The target is the helix-turn-helix domain of an XRE-family DNA-binding transcriptional regulator from Anaerocolumna. The site took in target residues L12, D18, D21, V22, G50, A51 and F52 in helices, and L14, Q53 and Y67 in loops.

Target sequence: MENRVKHLRKVLNLSQKDFGDVLGLRPNTISSIETGKNTLTEQNIKMICGAFQINENWLRNGTGEMYRKPPEIDELTRVVNEIVKSEDVFAKRFLIAYWNLSKENRTVISDFIDKLANNK

The binder was a 124-residue nanobody, numbered sequentially along its chain instead of by an antibody scheme.

Starting sequence: QVQLVESGGGSVQAGGSLRLSCAASGSISEFKSLAWFRQAPGKGREGVAVISVTTQYADAVKGRFTISQDNAKNTLYLQMNSLKPEDTAMYYCAAPTLPFNIQLKHYEKLMDYWGQGTQVTVSS

Both the structures and the binding changes came from a prediction model's assessment of each variant, and nothing was measured. Each step was made on the working design, meaning the best so far, and compared with it.

At the start, the binder's CDR3 made most of the contacts. L98 lay against target Y67 and P99 against target Q53, while K109 formed a salt bridge with target D18.

The first step was F100V, in CDR3, where the phenylalanine rested against target L12 and F52. The variant scored below the working design. The model could not place it reliably, probably because valine is too short to cover the hydrophobic surface that the ring had reached.

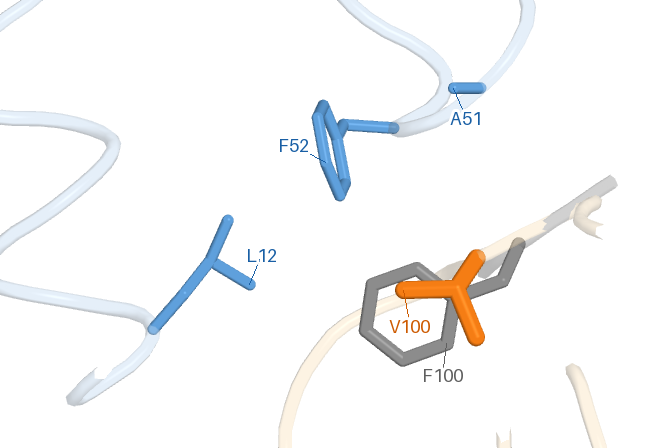
F100V beside target L12, A51 and F52, with the old side chain in gray, the new one in orange and target residues in blue. The close-ups each come from a single predicted structure, whose polar contacts are dashed; the description keeps to bonds found in a majority of the models.

F100I put a somewhat larger aliphatic side chain in place of the same ring. Predicted affinity decreased, and the binding geometry was again uncertain. Both substitutes are hydrophobic but branch close to the backbone, so the reach or flat shape of phenylalanine seemed to matter.

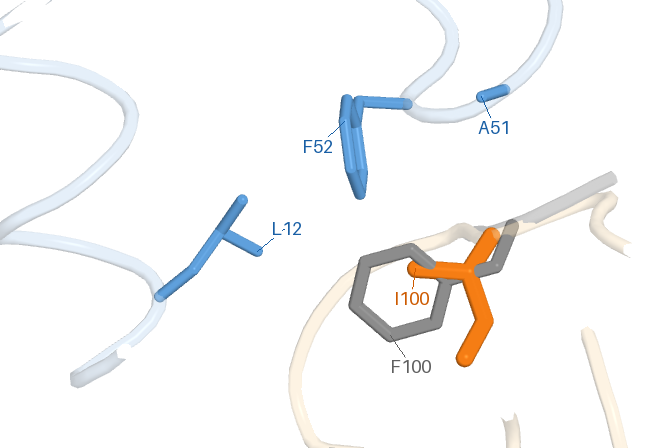
F100I with target L12, A51 and F52.

Next came N101L, at a CDR3 residue whose backbone hydrogen-bonded to the backbone of target A51. This was predicted to diminish binding sharply, and no dependable complex emerged. Leucine has the same backbone groups, so any effect on that bond would have been indirect, perhaps through the shape of the loop.

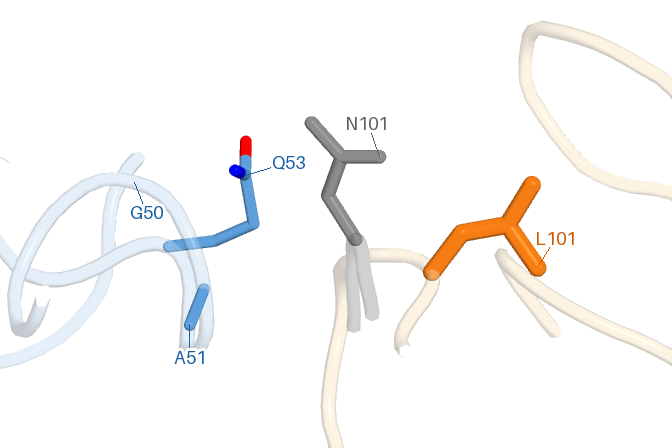
N101L, laid onto the working design's pose, near target G50, A51 and Q53.

I102V trimmed one carbon from a CDR3 side chain that sat against target V22 and A51. It came out behind in the prediction. Valine still touched both residues, but the binder shifted and its L110 lost contact with target L12. A smaller side chain here may have changed how the whole loop was seated.

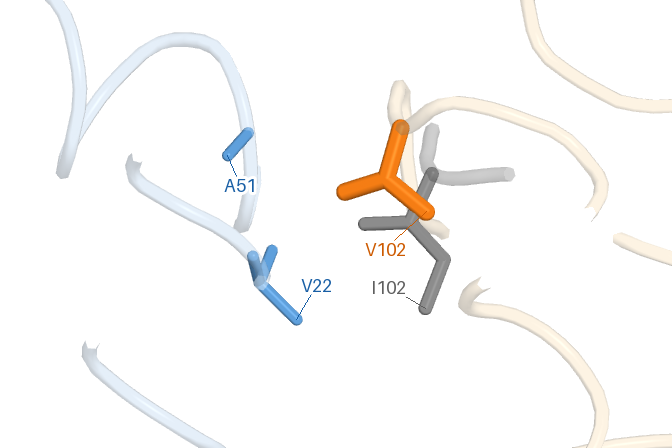
I102V against target V22 and A51.

I102L kept the volume of the side chain facing target V22 and A51 but moved its branch point. By the score it was far inferior, and the model had no clear placement for it. Together with the valine result, this suggested a close fit that depended on both the size and the shape of isoleucine.

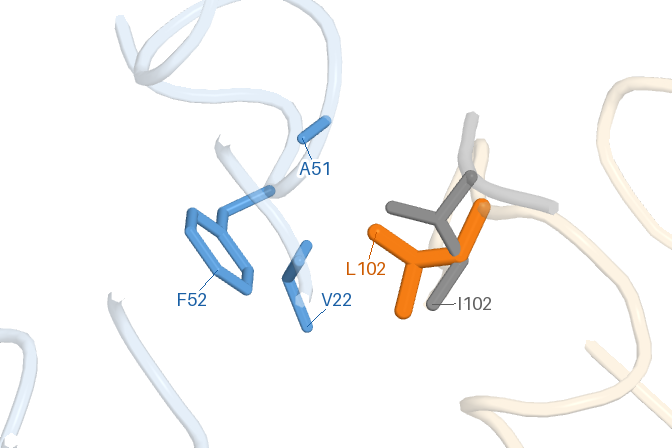
I102L among target V22, A51 and F52.

Q103P changed a CDR3 residue that had no consistent contact with the target. The variant scored below the working design and could not be docked with confidence. Proline restricts the backbone and removes its amide hydrogen, which may have distorted the loop right beside I102.

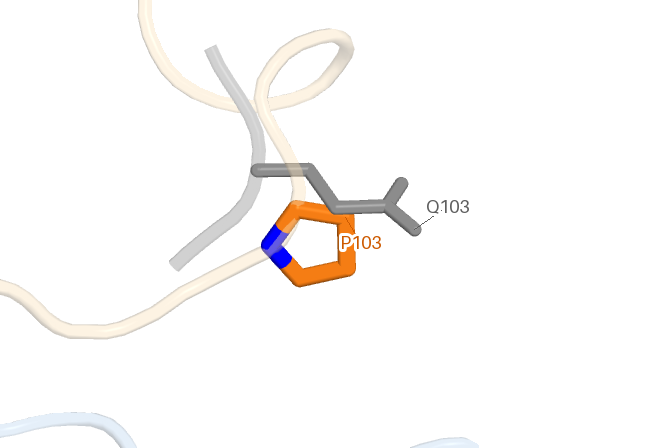
Q103P, with no target residue close enough to draw.

With H106S, serine replaced a CDR3 histidine that leaned on target D21 and V22. Predicted affinity decreased steeply, and the binder's position became unreliable. The imidazole ring can lie against a nonpolar group while offering polar atoms to an acidic neighbour, and serine was probably too small to do either here.

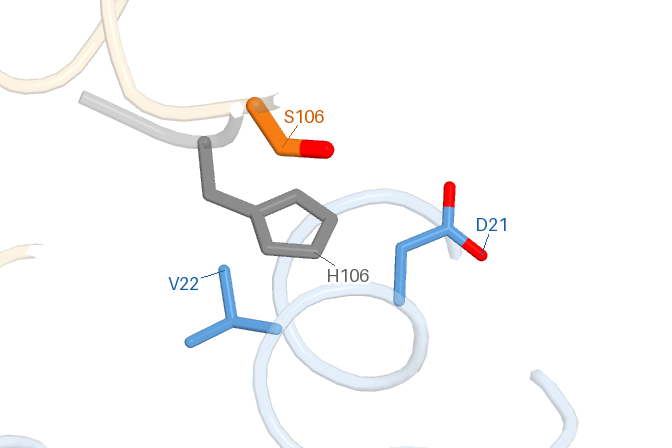
H106S, overlaid on the working design's pose, with target D21 and V22.

K32P altered CDR1, where the lysine touched target P70. The edit was predicted to boost binding, and it was carried forward. The proline had no steady contact of its own, but the binder settled into a different position. Its R19 formed a salt bridge with target E87, its S68 hydrogen-bonded to that same glutamate, and its I51 met target K85. The benefit was presumably indirect, coming from a stiffer CDR1 or the new orientation.

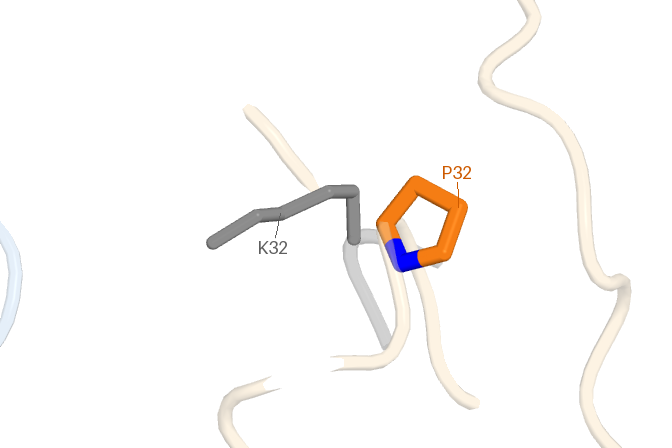
K32P, with the earlier binder laid onto the variant's pose and no target residue near enough to show.

On the K32P background, N101K returned to the residue that shared a backbone hydrogen bond with target A51. It came out behind in the prediction. The bond survived and the lysine added a contact with target Q53, so the contacts did not explain the drop. Asparagine may suit the local backbone conformation better than either leucine or lysine.

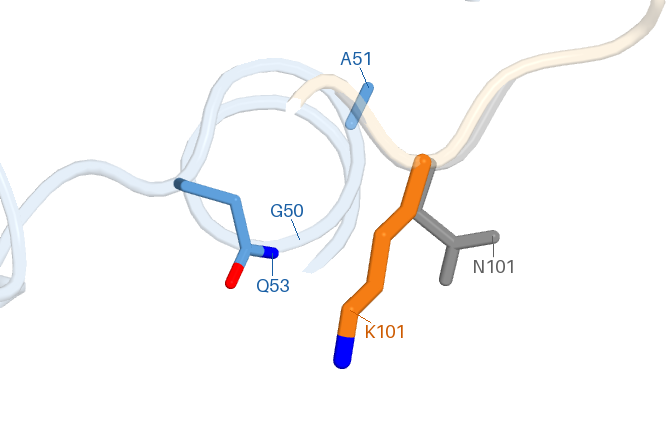
N101K near target G50, A51 and Q53.

S52G removed the side chain of a CDR2 serine that only grazed target K85. The variant was inferior by the score. Glycine made no lasting contact, and the binder's R19, I51 and S68 lost the interactions with target E87 and K85 that had appeared with K32P. A more flexible CDR2 might have held that face of the binder less steadily.

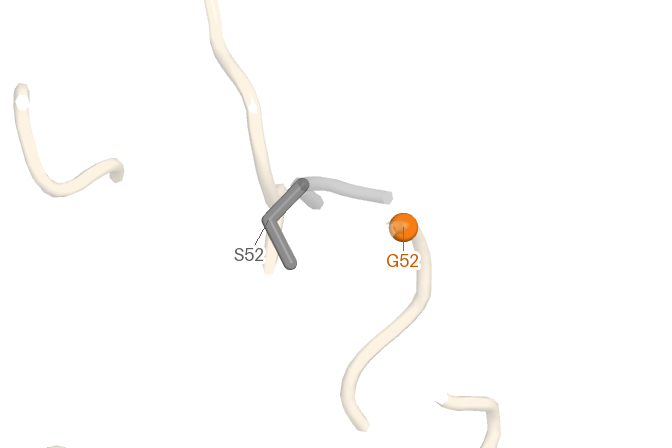
S52G, with no target residue within drawing range.

S52H put a ring at the same position, where serine brushed target K85. Predicted affinity decreased. Histidine touched K85 just as lightly, so the contacts offered no clear reason. With both a smaller and a larger residue behind it, serine may simply have fitted the local structure of CDR2 best.

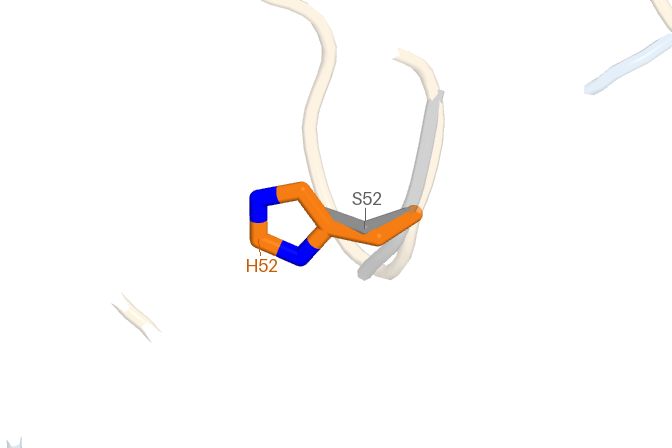
S52H, with no target residue close enough to appear.

P96Q replaced a proline near the start of CDR3 that made no regular contact with the target. It scored above the working design and was kept. Glutamine also stayed off the target, but binder V53 in CDR2 now rested against target Q53. Releasing the proline's constraint may have let the neighbouring loops settle more favorably.

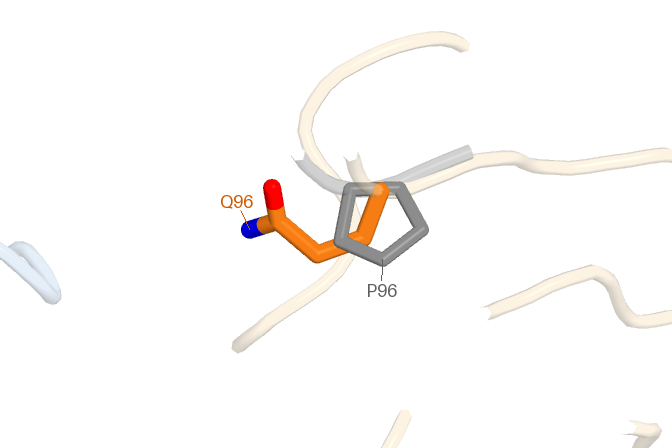
P96Q, with no target residue near enough to draw.

The next step, L110H, was made on K32P/P96Q, at a CDR3 leucine that nestled against target L12 and L14. It came out far behind in the prediction, with no trustworthy arrangement of the two chains. A polar, rigid ring was probably a poor match for that leucine-lined surface.

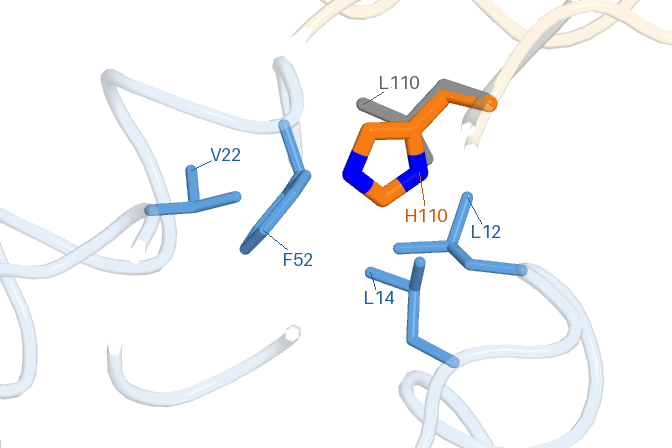
L110H, laid onto the working design's pose, with target L12, L14, V22 and F52.

L110D put a carboxylate in place of the leucine facing target L12 and L14. This was predicted to diminish binding greatly, and the model again could not settle on a complex. Burying a charge against nonpolar side chains is costly, and the two results together pointed to a need for a hydrophobic residue here.

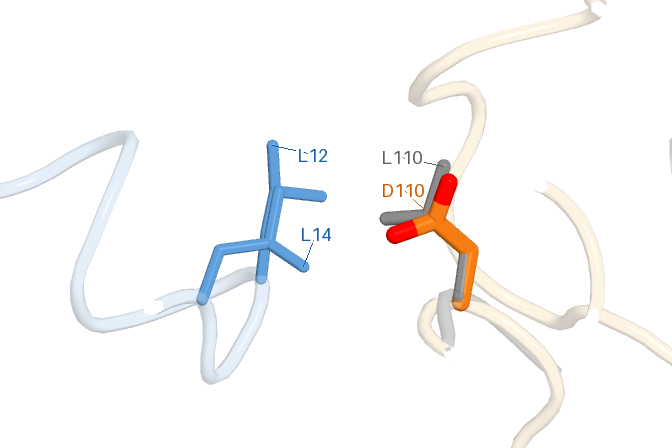
L110D, superimposed on the working design's pose, beside target L12 and L14.

D112K reversed a charge near the end of CDR3, at a residue with no stable target contact. It was superior by the score and joined the working design. The lysine made no steady contact either, and binder H106 lost a hydrogen bond to the backbone of target D21, so the contacts did not account for the gain. A more positive loop might suit a site containing D18 and D21, although no new salt bridge appeared.

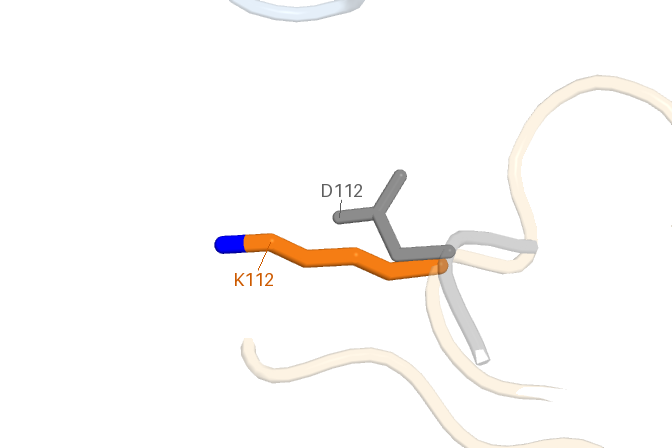
D112K, with no target residue close enough to show.

E108L, made on K32P/P96Q/D112K, swapped another acidic CDR3 residue without a consistent target contact for a hydrophobic one. Predicted affinity was essentially unchanged, and the edit was not kept. Leucine found no steady partner either, which suggested that this position contributed little and that removing a negative charge was not enough in itself.

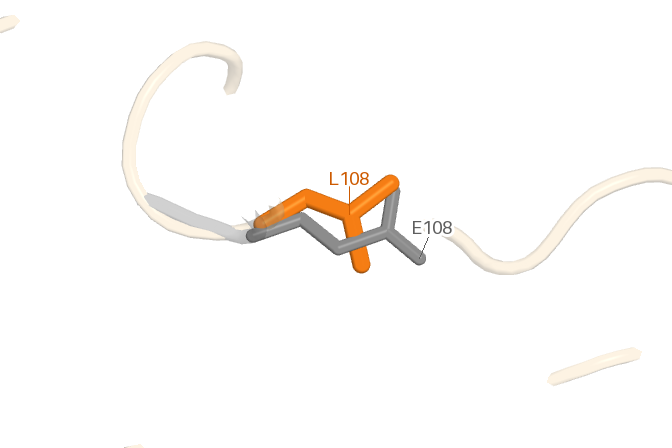
E108L, with the earlier binder laid onto the variant's pose and no target residue in drawing range.

The best design overall was K32P/P96Q/D112K, which scored far above the start and had a confidently predicted interface. It retained the original CDR3 contacts and added binder V53 against target Q53. The interactions with target K85 and E87 were not among its steady contacts.

Final sequence: QVQLVESGGGSVQAGGSLRLSCAASGSISEFPSLAWFRQAPGKGREGVAVISVTTQYADAVKGRFTISQDNAKNTLYLQMNSLKPEDTAMYYCAAQTLPFNIQLKHYEKLMKYWGQGTQVTVSS

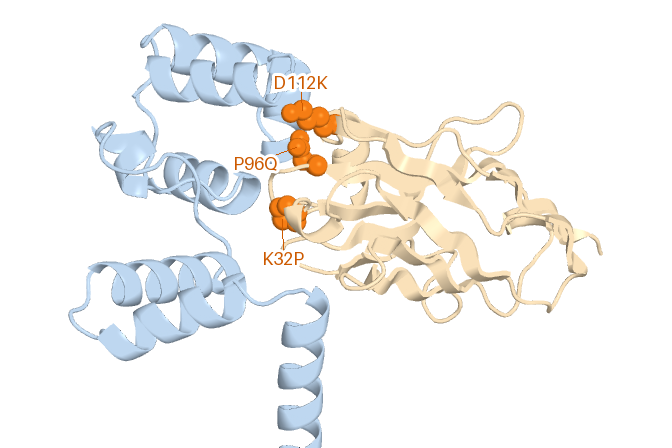
The whole final complex, with the target in pale blue, the binder in pale orange and the side chains that differ from the start as orange spheres.

For this target, the predictions favored a CDR3 that matched the hydrophobic surface closely. On the binder, that meant an aromatic F100 against target L12 and F52, the particular shape of I102 against target V22 and A51, and a nonpolar L110 against target L12 and L14. They also favored a ring at H106 over target D21 and V22, and asparagine at 101, where the backbone bonded to target A51. Binder L98, P99 and K109 held their contacts with target Y67, Q53 and D18 in the final design, but were never varied.

The edits to avoid, by these predictions, were smaller or differently branched side chains at binder positions 100 and 102, serine at 106, polar or charged residues at 110, proline at 103, and glycine or histidine at 52. The predicted gains came from P32, Q96 and K112, none of which steadily touched the target. The approach the predictions favored was to keep the central CDR3 contacts intact and vary the residues around them.